The target is a Type II toxin-antitoxin system RelE/ParE family toxin from a Gammaproteobacteria bacterium.

Target sequence: MSVEWEPSATAELVEHVVDYAERYDPVVAYRIYDDVRERAEILDDQPRLGRPGRVRGTREFVVTGTPFILVYQVESSTVRMLRVLHGHQQWPSD

Starting nanobody, numbered sequentially along the chain: DVQLVESGGGLVQPGGSLRLSCAASESIAGIPLMAWYRQGPGEQRELVAVITVGGRASYADSVKGRFTISRDNAKNMVYLLMSNLRPEDTAVYYCNRDRNSPWGQGTQVTVSS

Predicted starting complex, target first:
């Protein structure tokens, strides 16, 4: 399978990382960014590692060692990243 | 994938300066973080500097005050300005967007007297 990122998921990852870098430390932010992208690739081989998601038809994968949750969907040839949530972020938020 | 080509390395005396360049094959304007790494002889690759899309930078302790990372999103370039170089800075230098993206060949910096 391949991993594809919806524009909204990419924007959320960017926003979270930039906010972290500006508030705390770019070096730590880069490590977190790198870890999230690396862990998303695991889902290429093991698309059902995440739990069934809060929204029907999605799955959620907690990125260990980071505050982030990947919300994704398993399609026939693609794992599609829909959202990147902060661990205490409410979703769906309406 | 974004292809990255590093250049600007060379042989320099201690105390000297070099500017490394990293040319990207695609726009970097949407890439939230860009980084420089280095790998010395017999060593593991280590993070040297990072820069956000907004221009905020951070550095490894070993290079703070001597190195400056910058990015030019319009030209798809990332730079590392290295000043007051020491023999310990001798390494192959790489730029990258994350550890899982393809690495370039790097550019050799040799600081020797």
């Amino acid at each position: 399978m391949s991993v594809e990122w919806e524009p909204s998921a990419t924007a959320e990852l960017v926003e979270h990382v930039v906010d972290y870098a500006e508030r705390y430390d770019p070096v730590v932010a880069y490590r977190i960014y790198d870890d999230v992208r690396e862990r998303a690739e695991i889902l290429d081989d093991q698309p059902r590692l995440g739990r069934p998601g809060r929204v029907r038809g999605t799955r959620e994968f907690v990125v260990t060692g980071t505050p982030f949750i990947l919300v994704y969907q398993v399609e026939s040839s693609t794992v599609r990243m829909l959202r990147v949530l902060h661990g205490h972020q409410q979703w769906p938020s309406d | 994938d974004v292809q990255l080509v590093e250049s600007g390395g060379g042989l320099v005396q201690p105390g000297g300066s070099l500017r490394l360049s990293c040319a990207a094959s695609e726009s970097i304007a949407g890439i939230p973080l860009m980084a420089w790494y280095r790998q010395g002889p017999g060593e593991q690759r280590e993070l040297v500097a990072v820069i956000t899309v907004g221009g905020r930078a951070s550095y490894a302790d070993s290079v703070k005050g001597r190195f400056t990372i910058s990015r030019d999103n319009a030209k798809n370039m990332v730079y590392l300005l290295m000043s007051n170089l020491r023999p310990e800075d001798t390494a192959v230098y790489y730029c990258n967007r994350d550890r899982n993206s393809p690495w370039g060949q790097g550019t050799q910096v040799t600081v020797s007297s």

Every structure and effect on binding described here is a prediction model's presumably sensible guess, and nothing has been measured.

The first candidate, p.Ala35Leu in CDR1, is predicted to be beneficial and becomes the baseline. The alanine rests against target Tyr30, whereas the leucine finds no consistent partner, and binder Arg99 loses its salt bridge to target Asp34. These contacts do not explain the gain.

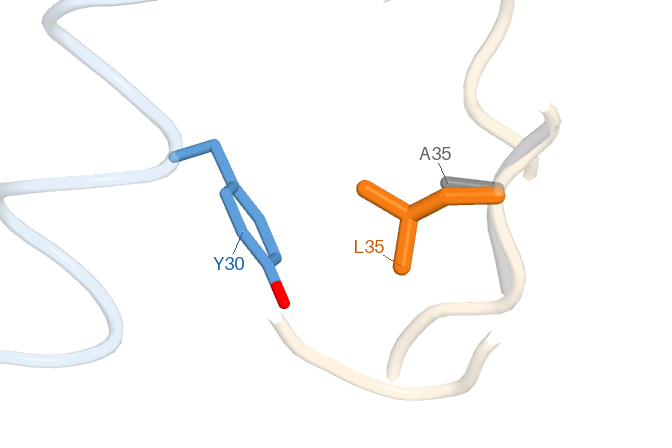
The p.Ala35Leu swap near target Tyr30, with the old binder overlaid on the new pose, the old side chain gray, the new one orange and the target blue. Dashes in these pictures mark polar contacts in a single prediction; the text goes by what most predictions agree on, which may be fewer bonds.

With p.Leu33Lys/p.Arg56Gln/p.Asn100Ile, the predicted effect is strongly negative, so the baseline stays. Beforehand, binder Leu33 lies against target Tyr30 and Tyr33, binder Arg56 touches target Val18 and pairs with Asp19 and Glu22, and binder Asn100 grazes target Asp34 and Glu38. Afterwards, the model cannot place the nanobody reliably. A charge beside aromatic rings or the removal of salt bridges could each be responsible.

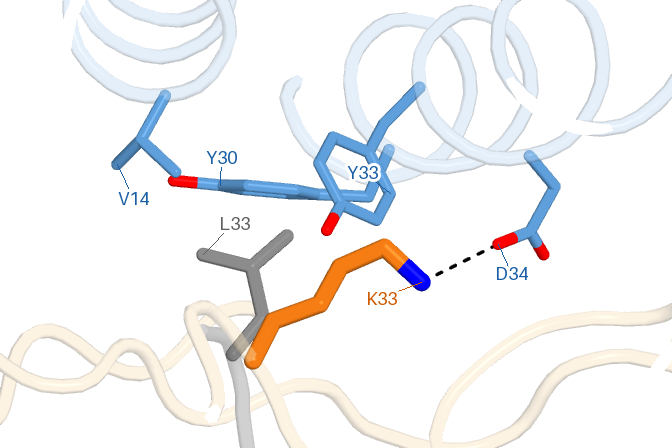
The p.Leu33Lys swap beside target Val14, Tyr30, Tyr33 and Asp34.

The CDR2 swap p.Val50Phe makes the modelled interaction stronger and is kept. Valine has no stable contact in this baseline, while phenylalanine reaches target Val17, Pro26 and Tyr30. The larger ring probably covers a hydrophobic patch that valine is too short to span. Binder Asp98 also gains packing and a hydrogen bond with target Tyr33.

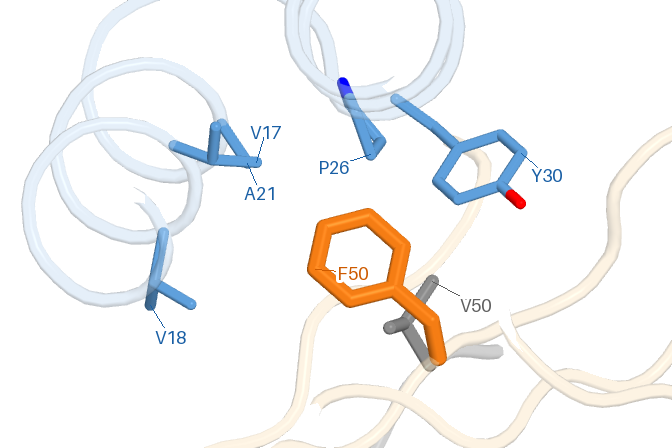
The p.Val50Phe swap among target Val17, Val18, Ala21, Pro26 and Tyr30.

A candidate carrying p.Asp98Ile in CDR3 is much less likely to bind, by the model, and is dropped. The aspartate touches and hydrogen-bonds to target Tyr33; with isoleucine, no trustworthy arrangement of the complex emerges. A branched, wholly nonpolar side chain may fit poorly in this polar neighborhood.

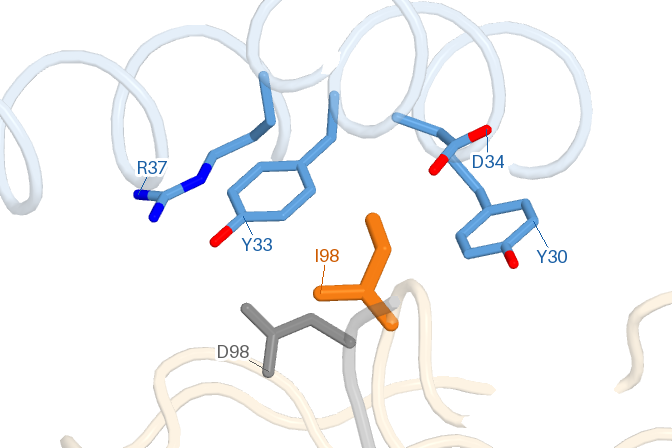
The p.Asp98Ile swap near target Tyr30, Tyr33, Asp34 and Arg37.

Next, p.Leu33Ser is predicted to be severely deleterious and is also discarded. Leucine sits against target Tyr30 and Tyr33, but the serine version has no dependable placement. This swap stands alone, so it suggests that those rings need a substantial hydrophobic partner, which also fits the earlier candidate with lysine here.

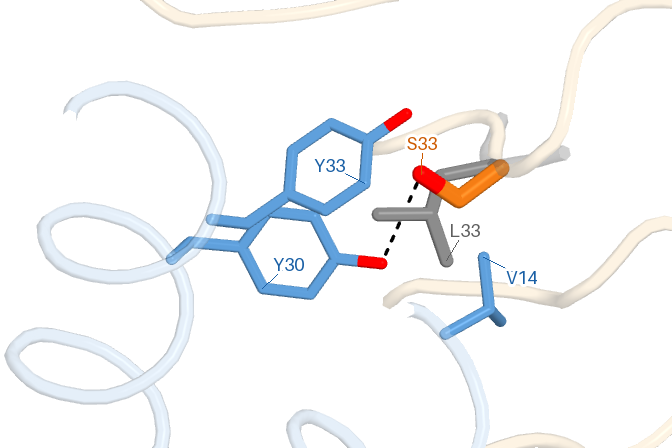
The p.Leu33Ser swap beside target Val14, Tyr30 and Tyr33.

For p.Ser58Phe/p.Asp98Ser the predicted effect is positive, and both swaps enter the baseline. In CDR2, binder Ser58 only brushes target Val18, Ala21 and Pro26, whereas phenylalanine settles against them and Glu22. Binder Ser98 gives up the aspartate's hold on target Tyr33 and merely skims Tyr30 and Asp34.

Elsewhere, binder Pro32 meets target Tyr33, and binder Tyr37 and Leu47 meet target Tyr30 as binder Leu33 leaves it. Binder Arg56 loses target Glu15 and Val18. The new ring is a plausible source of the gain, although neither swap is tested alone.

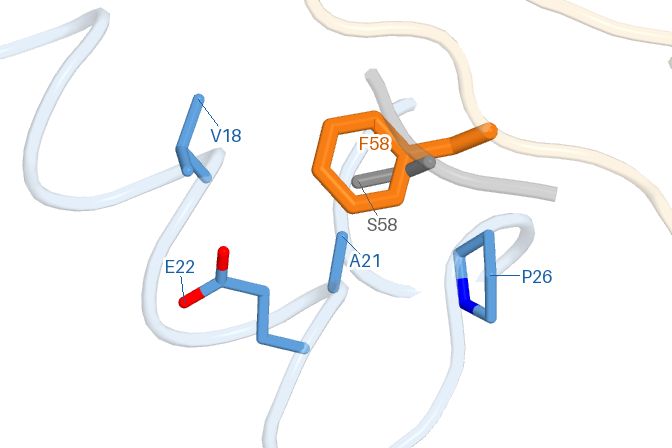
The p.Ser58Phe swap with target Val18, Ala21, Glu22 and Pro26.

The reversion p.Phe50Val makes the modelled interaction far weaker, so phenylalanine stays. Without the ring that spans target Val17, Pro26 and Tyr30, the nanobody's position becomes uncertain. Binder Phe58 apparently cannot make up for its absence.

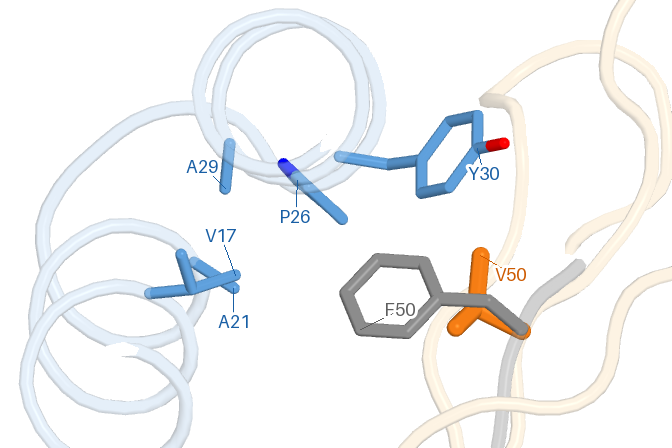
The p.Phe50Val swap among target Val17, Ala21, Pro26, Ala29 and Tyr30.

The combination p.Leu35Ala/p.Phe50Val/p.Phe58Ile has a large negative predicted effect and is set aside. Binder position 35 touches target Tyr30 with either side chain. Binder Val50 keeps target Tyr30 but loses Val17 and Pro26, and binder Ile58 keeps target Val18, Ala21 and Pro26 but loses Glu22. Binder Leu33 regains target Tyr30 and binder Arg56 regains target Val18, without rescuing the design. Given the previous candidate, losing binder Phe50 could be enough to explain the drop.

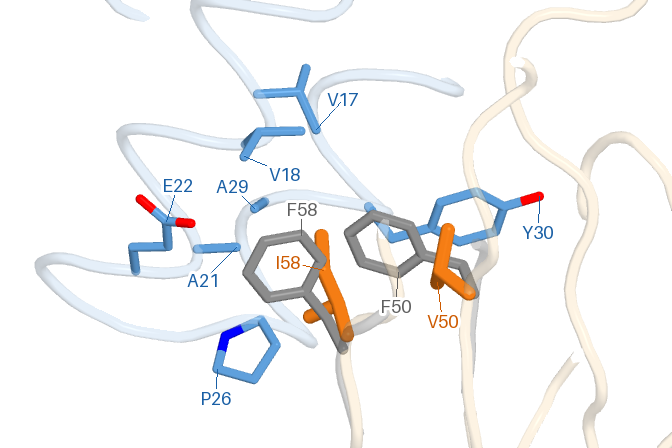
The p.Phe58Ile and p.Phe50Val swaps with target residues including Val17, Glu22, Pro26 and Tyr30.

With p.Leu33Ile/p.Leu35Ala/p.Tyr59Trp, the nanobody is more likely to bind, by the model, and all three swaps carry forward. Binder Ile33 contacts target Tyr30 and Tyr33, where leucine reaches only the latter. Binder Ala35 still meets target Tyr30, and either ring at binder position 59 just grazes target Pro26. The binder's framework residue Tyr37 gains a hydrogen bond to target Tyr30, while binder Pro32 leaves target Tyr33. A better fit around target Tyr30 is a reasonable inference.

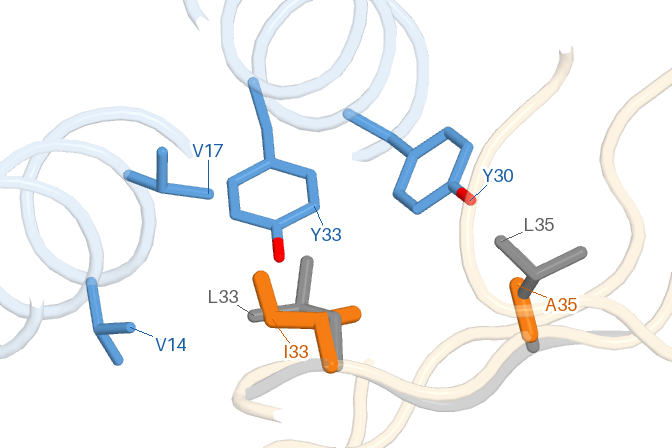
The p.Leu33Ile and p.Leu35Ala swaps near target Val14, Val17, Tyr30 and Tyr33.

The pair p.Gly30Asn/p.Trp59Tyr is predicted to be neutral, leaving the baseline unchanged. Binder position 30 has no lasting contact before or after, and binder position 59 remains at the fringe of target Pro26. Both seem too peripheral for these swaps to matter.

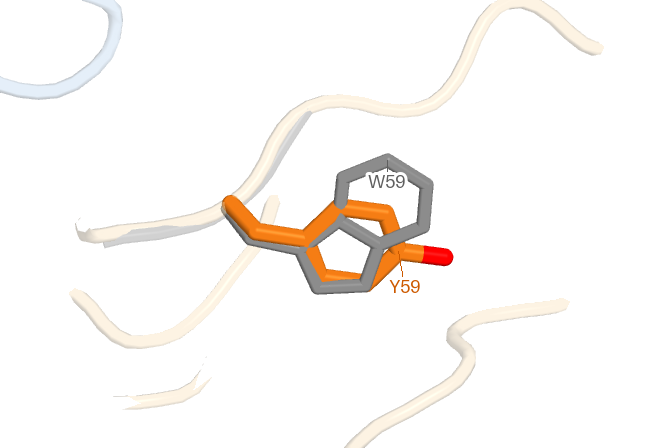
The p.Trp59Tyr swap, with no target residue close enough to draw.

After p.Val53Ser, the modelled interaction is about as strong as before, and the swap is not adopted. Neither side chain engages the target steadily. Belonging to a CDR, here CDR2, does not by itself put a residue in the interface.

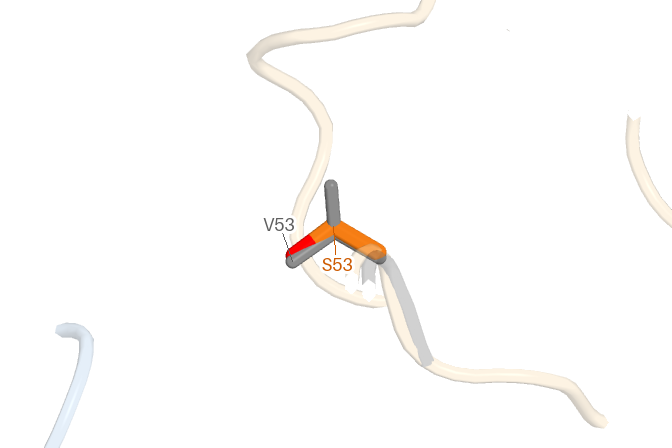
The p.Val53Ser swap, with no target residue in drawing range.

On its own, p.Trp59Tyr has essentially no predicted effect, and the baseline retains tryptophan. Both rings make only glancing contact with target Pro26. The earlier gain that came with binder Trp59 therefore probably arises at binder position 33, position 35 or both.

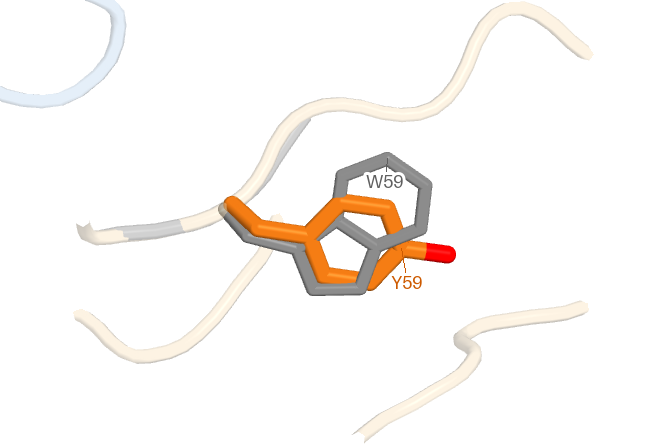
The p.Trp59Tyr swap, with no target residue near enough to show.

The CDR2 swap p.Gly54Asp leaves the design about as likely to bind, by the model, and is not kept. Neither residue holds a contact with the target. Nearby, binder Arg56 trades its salt bridge with target Glu22 for one with Glu15 and touches Val18, an exchange that appears roughly even.

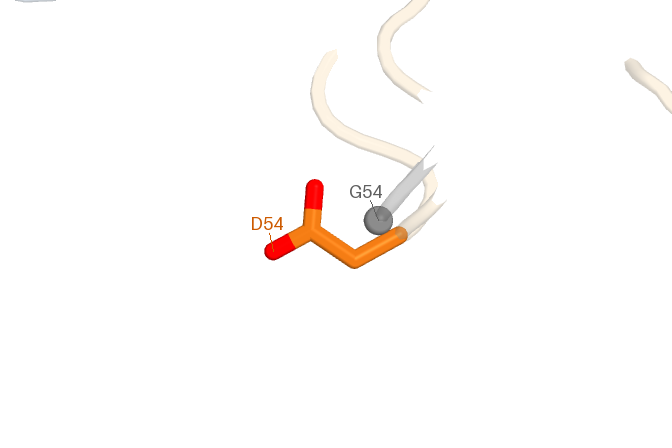
The p.Gly54Asp swap, with the target too distant to be drawn.

The candidate p.Phe50Ile/p.Arg56Tyr is predicted to be highly deleterious and is rejected. Binder Ile50 retains target Tyr30 but misses Val17 and Pro26, while binder Tyr56 lies against target Val18 in place of the salt bridge to Glu22. Target Tyr30 gains a backbone hydrogen bond from binder Arg97 but loses packing from binder Tyr37. Isoleucine seems to share valine's limited reach, though the lost charge pair may also contribute.

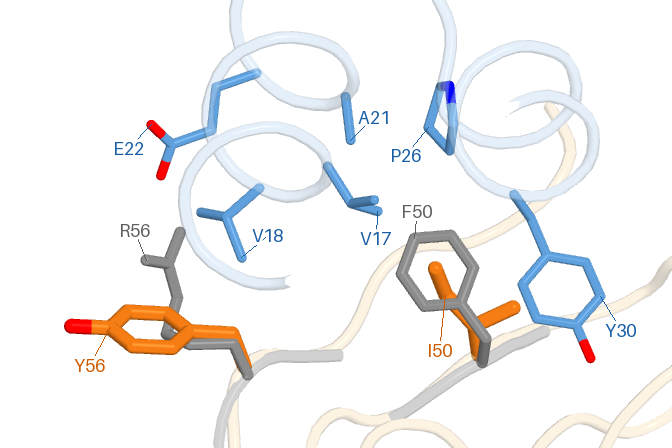
The p.Phe50Ile and p.Arg56Tyr swaps with target Val17, Val18, Ala21, Glu22, Pro26 and Tyr30.

For p.Gly30Asn/p.Ile33Leu/p.Gly54Asp, the predicted effect is neutral and the baseline holds. Binder positions 30 and 54 still lack steady partners, and binder Leu33 contacts target Tyr30 and Tyr33 just as isoleucine does. Binder Arg56 again switches from target Glu22 to Glu15, and binder Arg97 gains a backbone hydrogen bond to target Tyr30. Leucine and isoleucine look interchangeable in this setting.

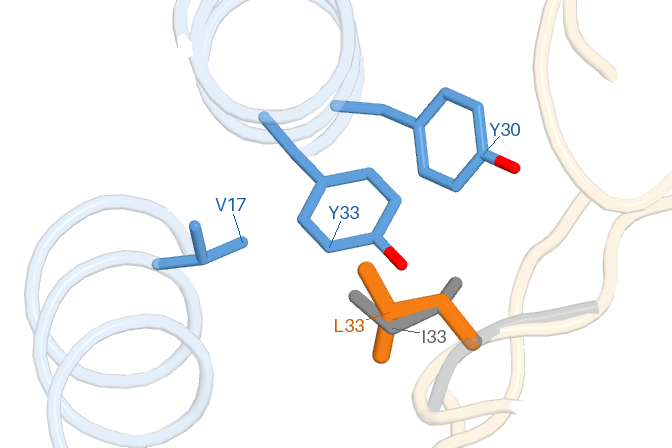
The p.Ile33Leu swap beside target Val17, Tyr30 and Tyr33.

Applied to the current baseline, p.Phe50Val makes the modelled interaction weaker and is not retained. Valine keeps target Tyr30 but gives up Val17 and Pro26. The penalty is smaller than for the earlier reversion, yet again points to the value of the ring's reach.

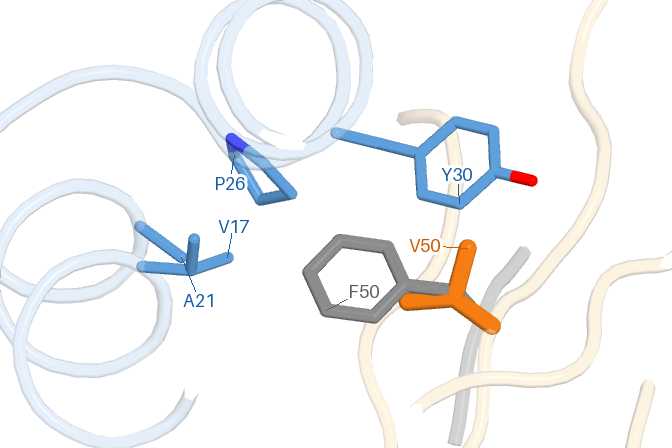
The p.Phe50Val swap near target Val17, Ala21, Pro26 and Tyr30.

The best design overall is the baseline established by p.Leu33Ile/p.Leu35Ala/p.Tyr59Trp. It differs from the start by p.Leu33Ile/p.Val50Phe/p.Ser58Phe/p.Tyr59Trp/p.Asp98Ser, with binder position 35 back at alanine. Its modelled interaction is far stronger than the starting one, and its interface is predicted with confidence.

Final sequence: DVQLVESGGGLVQPGGSLRLSCAASESIAGIPIMAWYRQGPGEQRELVAFITVGGRAFWADSVKGRFTISRDNAKNMVYLLMSNLRPEDTAVYYCNRSRNSPWGQGTQVTVSS

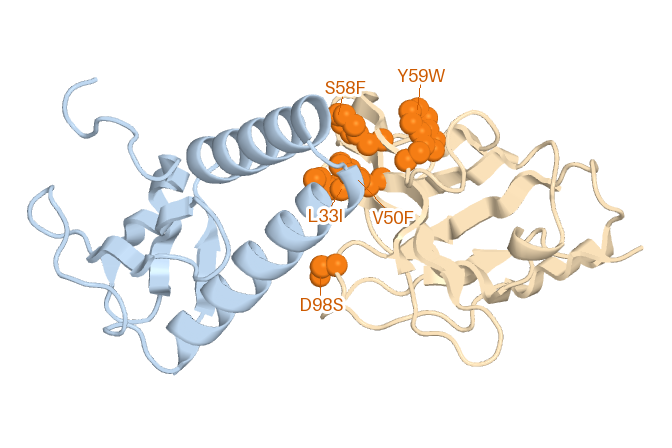
The whole final complex, with the target pale blue, the binder pale orange and side chains that differ from the start as orange spheres.

Against this target, the predictions favor hydrophobic and aromatic coverage of the helical surface around its Tyr30. The clearest preference is phenylalanine at binder position 50, spanning target Val17, Pro26 and Tyr30. Binder position 33 favors leucine or isoleucine against target Tyr30 and Tyr33. Binder Phe58 extends the patch over target Val18, Ala21, Glu22 and Pro26, although its benefit is never isolated. Binder Ala35, Tyr37 and Leu47 complete the surroundings of target Tyr30.

Positive side chains complement the acidic edges in the model: binder Arg56 pairs with target Glu22 or Glu15, and binder Arg99 with target Asp34, Asp35 and Glu38. The swaps tried at binder positions 30, 53, 54 and 59 appear to matter little.

On the binder, the predictions argue against valine or isoleucine at 50, polar or charged residues at 33, and isoleucine in place of a small polar residue at 98. Removing binder Arg56 also looks risky, although that evidence comes only from combined swaps.